# A nanobody against a MIP18 family-like domain, mutant by mutant

The nanobody covers a surface made mostly of loops on its target, a MIP18 family-like domain-containing protein. An acidic loop lies along one side, next to a stretch of nonpolar side chains supplied by loops and helices.

Target sequence: MTTPTTPSPTTVADVEEAMRDVIDPELGINVVDLGLVYGIMLEQNTAVIDMTLTSAACPLTDVIEDQSAQALDGLVDGFRINWVWMPPWGPEKITSDGREQMRALGFNI

Starting nanobody: QLQLVESGGGLVQAGGSMRLSCAASRNLLQYITGWHRQAPGKQRELVAKIIDGVTDYADSVKGRFTISRDNTKNTVYLQMNSLKVEDTAVYYCAATPNLEAESYWGQGTQVTVSS

In silico complex, binder last:
């Protein structure tokens, strides 16, 4: 076998998986399972992530941006979070894994 | 130490509305917060709870009561509409750190609904 082993280019799926390390500080559940990640693009190995919050609380954006920087360190050359408020977030966007975690907190969803 | 102080209770006629407030002594991040009530001679029951925009309600109040939380003011609200005499109770604010069993409680506020 003469093919050299080279690192595969970072994909959108890799960025999404890394974002599972980013935790909503109020719920303690990752932003992907809460349905807060509306979209991910890669522009020349820079991640552009469309995100929302469960409510428009300004202090939480700083926390999430700090965690995202740590989660994406070494995976991409840079990142940008594009905060979006349309469509408005609702509990229906929570994934099945996120719903399981909410049920463990005692919520009937 | 988390301290909770309820306000807004009082006397109201049936069919009326009332808004309860619960001020917390510090931020409520990672707390499940809510309202319970205890009518005379009855056990205390959950009325509503909320964390991060996700809500849950007792069947007896669905469609009439709305819980909300303003994290910038560390305050939980209960908007009570279409009040009935059976809603008469002492209403308690509660906060539970998520994944824990112990709750912090306010001292309660009386709501009396007259016919």
């Amino acid at each position: 076998m003469t093919t050299p082993t080279t690192p595969s280019p970072t994909t959108v799926a890799d960025v999404e998986e890394a974002m599972r390390d980013v935790i909503d500080p109020e719920l303690g559940i990752n932003v992907v399972d809460l349905g807060l990640v509306y979209g991910i693009m890669l522009e020349q190995n820079t991640a552009v992530i469309d995100m929302t919050l469960t409510s428009a609380a300004c202090p939480l954006t700083d926390v999430i941006e700090d965690q995202s920087a740590q989660a994406l360190d070494g995976l991409v050359d840079g990142f940008r979070i594009n905060w979006v408020w349309m469509p408005p977030w609702g509990p229906e966007k929570i994934t099945s894994d996120g719903r399981e975690q909410m049920r463990a907190l005692g919520f009937n969803i | 130490q988390l301290q909770l102080v309820e306000s807004g209770g009082g006397l109201v006629q049936a069919g009326g509305s009332m808004r309860l407030s619960c001020a917390a002594s510090r931020n409520l991040l990672q707390y499940i917060t809510g309202w319970h009530r205890q009518a005379p001679g009855k056990q205390r029951e959950l009325v509503a709870k909320i964390i991060d925009g996700v809500t849950d309600y007792a069947d007896s109040v669905k469609g009439r009561f709305t819980i909300s939380r303003d994290n910038t003011k560390n305050t939980v609200y209960l908007q009570m509409n279409s009040l009935k005499v059976e809603d008469t109770a002492v209403y308690y604010c509660a906060a539970t750190p998520n994944l824990e069993a112990e709750s912090y409680w306010g001292q309660g506020t009386q709501v009396t609904v007259s016919s």

All structures and binding effects described here are computed, and none has been tested by experiment. Residues are numbered sequentially along each chain, without an antibody numbering scheme. Every mutation is in the nanobody, and each mutant is made from and compared with the working design, the best sequence so far.

## I51H

Replacing I51 in CDR2 with histidine greatly reduces predicted binding. The isoleucine rests against target L27 and F107, and a polar ring may be a poor substitute in this setting. The mutant cannot be placed reliably on the target, so its contacts are unknown. The starting nanobody remains the working design.

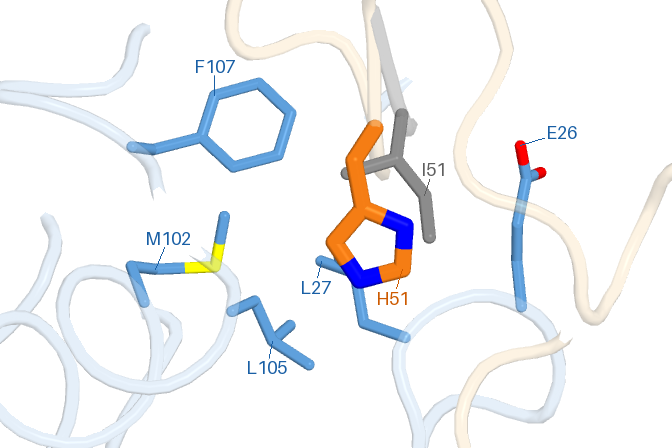
I51H laid onto the earlier pose near target L27 and F107, with the old side chain gray, the new one orange and target residues blue. Only one of the repeated predictions is pictured each time, with dashes for its possible hydrogen bonds; the description keeps to bonds found in a majority of the models.

## I32L

The CDR1 mutant I32L comes out behind in the prediction and is dropped. I32 lies against target L105 and F107, whereas the leucine version has no dependable pose. Leucine is just as nonpolar but branches farther from the backbone, which suggests that shape matters here.

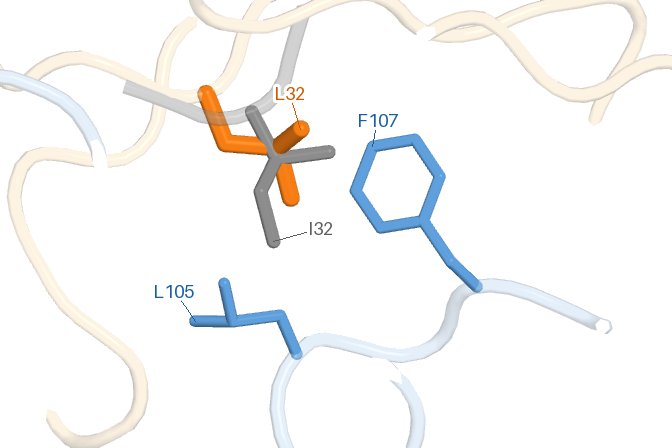
I32L beside target L105 and F107.

## I51L and D52S

With I51L and D52S together, predicted binding is about unchanged, and neither is adopted. L51 keeps the contacts with target L27 and F107. S52 removes a negative charge close to target D24 and E26 while still hydrogen bonding to target E26 and T54. Elsewhere, nanobody D56 loses contact with target F107. An even result can mean two neutral mutations or two effects that cancel.

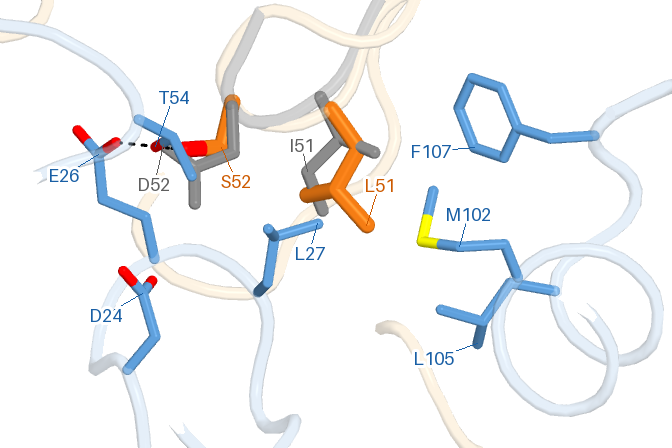
I51L and D52S with target D24, E26, L27, T54 and F107.

## I32L and D52E

Pairing I32L with D52E puts the mutant far behind in the prediction. No trustworthy complex emerges, and the pair is discarded. The loss exceeds that of I32L alone, perhaps because glutamate keeps the negative charge near target D24 and E26 while being too long to preserve the hydrogen bond to target T54.

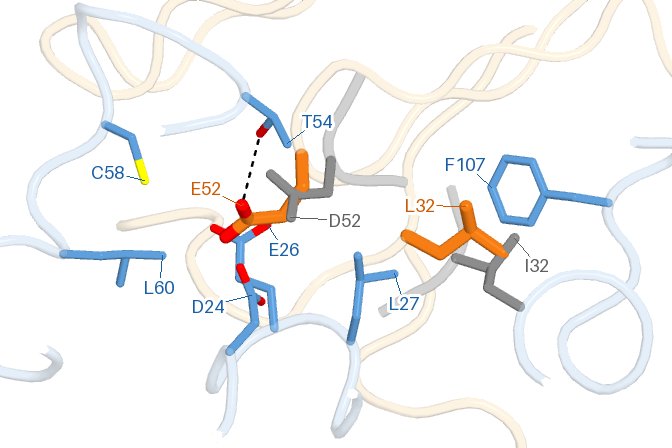
I32L and D52E with target D24, E26, T54 and F107.

## I51L

On its own, I51L reduces predicted binding, so isoleucine stays. The pose is too uncertain to show whether leucine still reaches target L27 and F107. Since the same mutation breaks even alongside D52S, the serine may have been offsetting its cost.

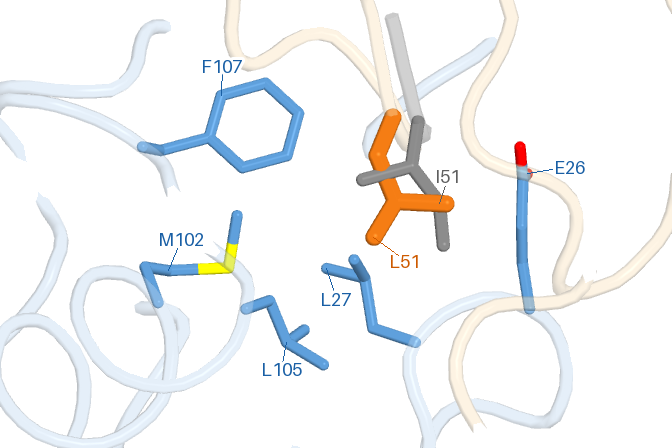
I51L near target L27, L105 and F107.

## I50L and D52N

Predicted binding is sharply reduced by I50L with D52N, and both are set aside. I50 only grazes target F107, while D52 hydrogen bonds to target T54 and, through its backbone, to E26. Asparagine removes the charge, but that is evidently not enough in this pair. With no settled pose, the loss cannot be assigned to either mutation.

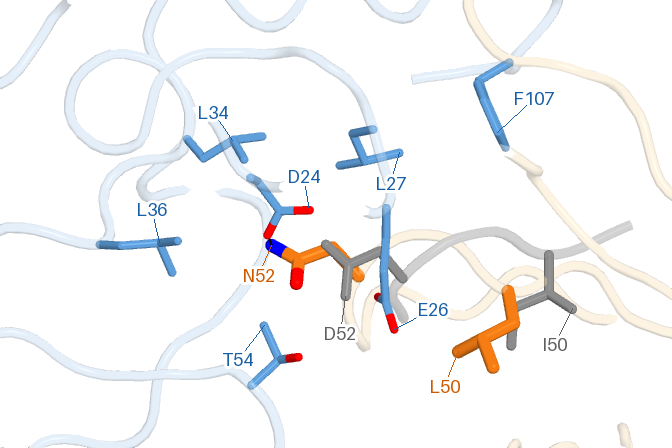
I50L and D52N with target D24, E26, T54 and F107.

## D56G

D56G, in CDR2, comes out behind in the prediction and is not kept. The aspartate touches target F107 and N108 and hydrogen bonds to the backbone of N108. Glycine has no side chain to do this and also loosens the chain. Either could explain the loss, though the mutant's placement is uncertain.

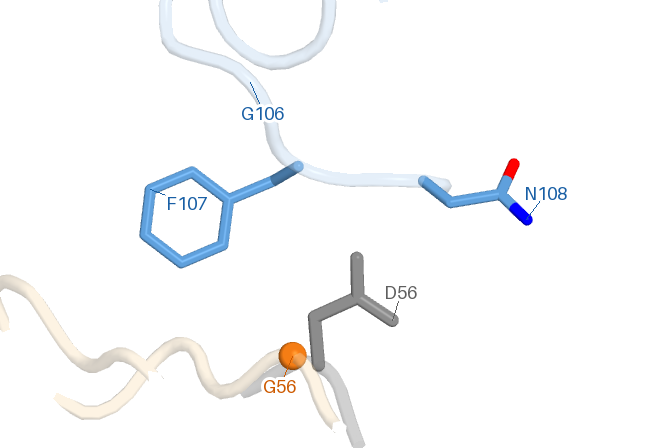
D56G beside target G106, F107 and N108.

## L29I

Changing L29 in CDR1 to isoleucine leaves predicted binding essentially unchanged. Leucine leans on target P25 and E26, while isoleucine merely brushes E26, so that packing seems to contribute little. The working design retains L29.

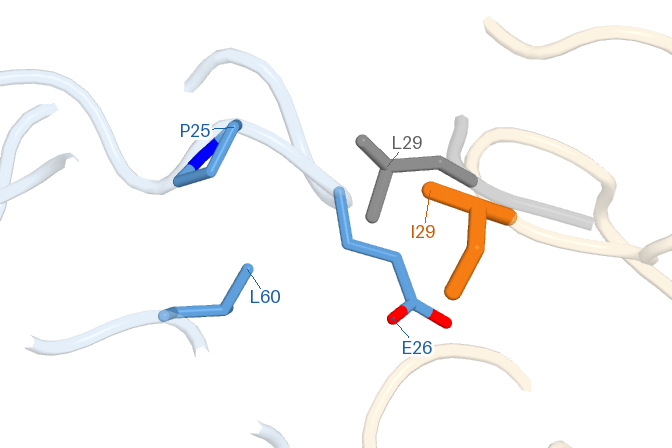
L29I next to target P25 and E26.

## L29H and G53E

The combination of L29H and G53E reduces predicted binding and is dropped. It replaces the leucine lying against target P25 and E26 and a glycine that just reaches target P91. Another acidic residue near an acidic loop could be unfavorable, but there is no reliable structure, and neither mutation is tested alone.

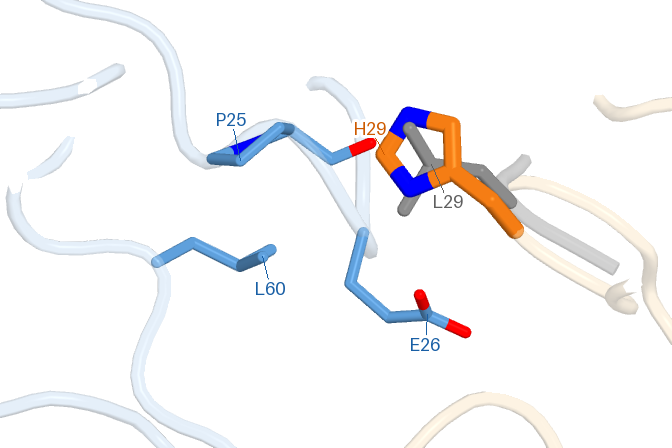
L29H with target P25, E26 and L60.

## V54K

V54K, in CDR2, falls far behind in the prediction, leaving the working design as it is. Valine sits against target M102, F107 and I109, all nonpolar. The mutant has no well-defined pose, plausibly because burying a charged lysine among these side chains is costly.

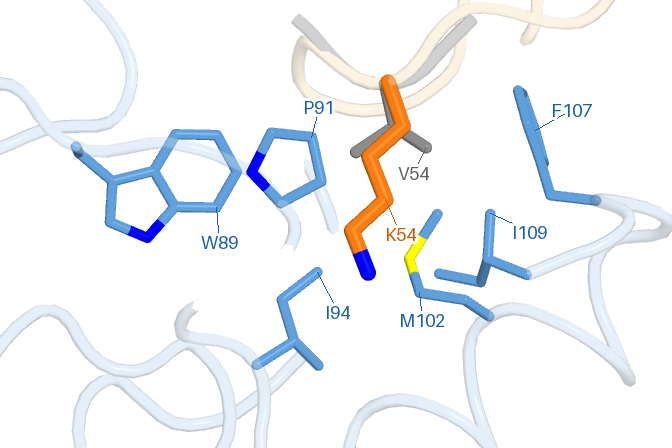
V54K laid onto the earlier pose, near target M102, F107 and I109.

## V54F

With V54F, predicted binding is greatly improved. Phenylalanine keeps the contacts with target M102, F107 and I109 and extends to L27, W89 and I94. The larger ring appears to fill a hydrophobic pocket that valine only partly occupies, a reading that also fits the lysine result.

Elsewhere, nanobody Q30 gains contact with target G28, and nanobody D56 loses its hydrogen bond to the backbone of target N108. This mutant becomes the working design.

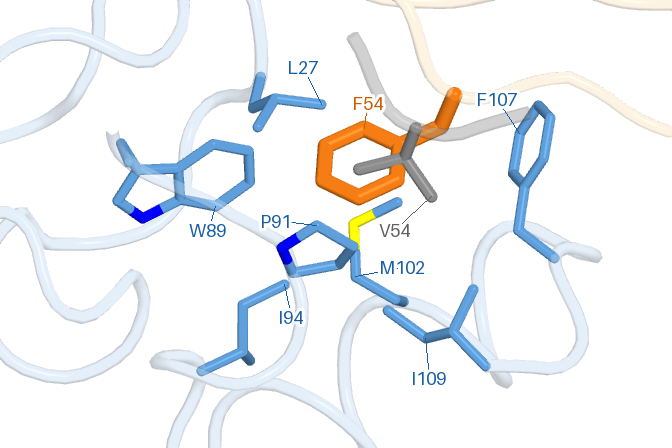
V54F among target L27, W89, I94, M102, F107 and I109.

## I51H on the F54 background

Added to the new working design, I51H greatly reduces predicted binding and is rejected. As before, the isoleucine's packing against target L27 and F107 gives way to an unresolved pose. F54 alone does not make histidine acceptable here.

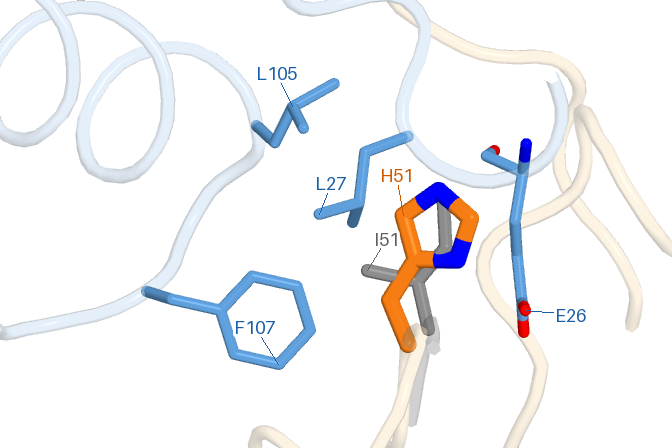
I51H with target E26, L27, L105 and F107.

## I32L and I50L

The double mutant I32L with I50L comes out far behind in the prediction, so both isoleucines stay. I32 contacts target L105 and F107, while I50 scarcely reaches F107, and the new contacts cannot be established. I32L is already unfavorable alone in the starting design, but the share due to I50L is unknown.

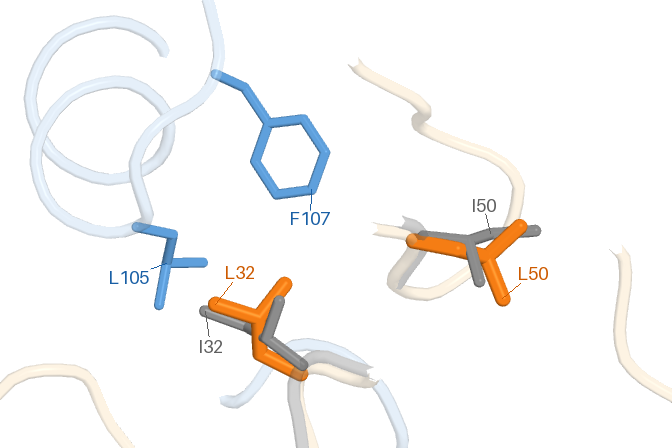
I32L and I50L near target L105 and F107.

## K49R and I51V

Together, K49R and I51V strongly reduce predicted binding and are not carried forward. K49 hydrogen bonds to the backbone of target G106 and lies against F107, while I51 contacts target L27 and F107. A bulkier charged group and a shorter nonpolar one could each disturb this fit, but the mutant gives no credible pose to check. Chemically conservative substitutions can still be costly.

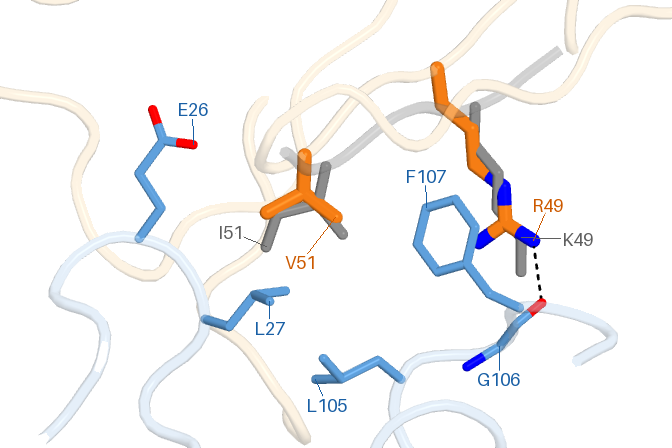
K49R and I51V with target L27, G106 and F107.

## D52S and D56A

Predicted binding is roughly unchanged when D52S accompanies D56A, and the working design stands. S52 preserves the hydrogen bonds to target E26 and T54 without the negative charge, and A56 touches target F107 as the aspartate did. The contacts do not show why relieving the charge brings no net gain.

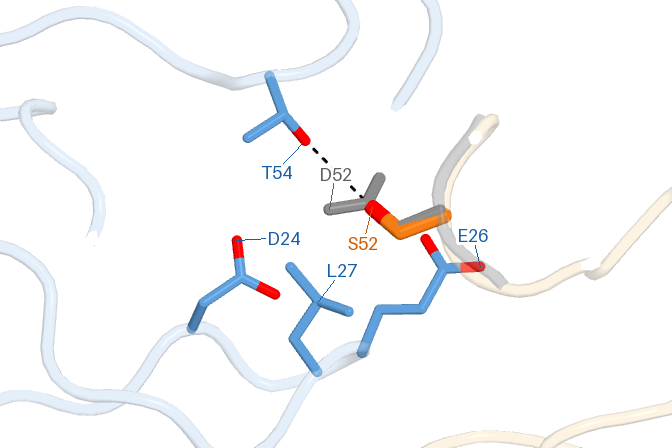
D52S with target D24, E26, L27 and T54.

## D52S

D52S alone improves predicted binding and joins F54 in the working design. Serine keeps the backbone hydrogen bond to target E26 and the hydrogen bond to target T54, and probably relieves repulsion from target D24 and E26. Nanobody L29, I51 and L99 also gain contacts with target P25, E26 and A104, respectively. Comparison with the previous mutant suggests that D56A cancels this benefit, consistent with the cost of D56G.

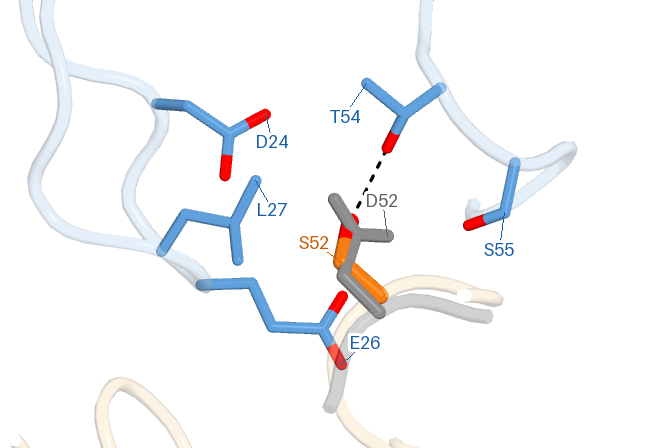
D52S near target D24, E26, T54 and S55.

## I51H and G53V

I51H combined with G53V comes out ahead in the prediction, and both are kept. H51 rests against target L27 and F107, though it lacks the isoleucine's contact with E26. V53 reaches target T54 and W89, where glycine made no lasting contact. Nanobody S52 now hydrogen bonds to target E26 through its side chain instead of its backbone. Nanobody L29 loses contact with target P25, and nanobody F54 with target W89.

Histidine is strongly unfavorable in both earlier mutants, which have D52 and G53. Here S52, V53 or both may reshape the loop to accommodate it. Neither new mutation is tested alone on this background, so the gain belongs to the pair.

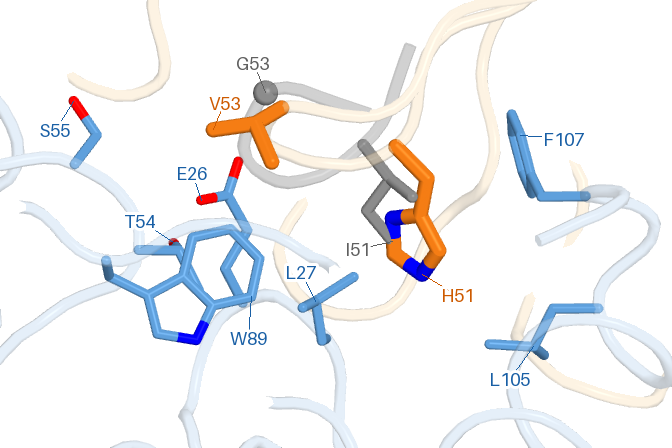
I51H and G53V with target L27, T54, W89 and F107.

## The final design

The best design of the series carries I51H, D52S, G53V and V54F, consecutive mutations in CDR2. Its predicted binding is greatly improved over the start, and its interface is modeled with confidence.

Final nanobody: QLQLVESGGGLVQAGGSMRLSCAASRNLLQYITGWHRQAPGKQRELVAKIHSVFTDYADSVKGRFTISRDNTKNTVYLQMNSLKVEDTAVYYCAATPNLEAESYWGQGTQVTVSS

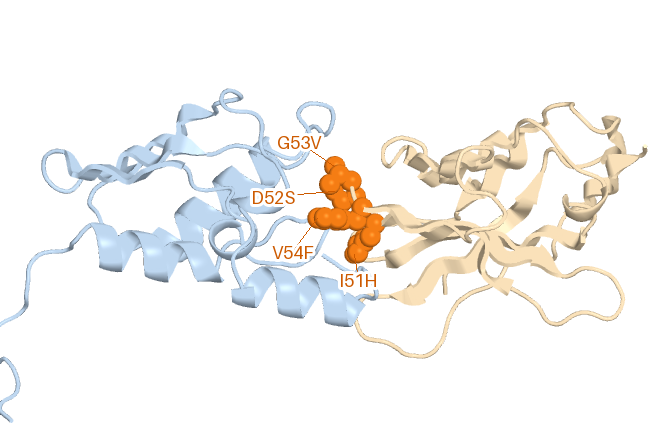
The whole final complex, with the target pale blue, the nanobody pale orange and side chains that differ from the start as orange spheres.

## What this target wants from a binder

The predictions most clearly favor a large nonpolar side chain at nanobody position 54, where phenylalanine meets target L27, I94, M102, F107 and I109. At position 52 they favor a small, neutral hydrogen bonder, with serine engaging target E26 and T54. With those in place, H51 and V53 are favored as a pair. Alongside D52 and G53, isoleucine is the best residue tried at 51.

Around this core, nanobody I32 and K49 hold the target stretch from L105 to F107, while CDR3 residues N98 and L99 also contact target L105. Target E26 forms hydrogen bonds with nanobody Q30 and N71 and a salt bridge with nanobody R69. Of these nanobody positions, only 32 and 49 are varied, so the importance of the others rests on modeled contacts alone.

The predictions argue against lysine at 54, a negative charge at 52, leucine at 32 and trimming D56, even though D56 is not among the final contacts. I50L and K49R appear only in unfavorable pairs, whereas position 29 tolerates isoleucine. Within CDR2, the favored side chain can depend on its neighbors, so each substitution is best judged in the loop that will carry it.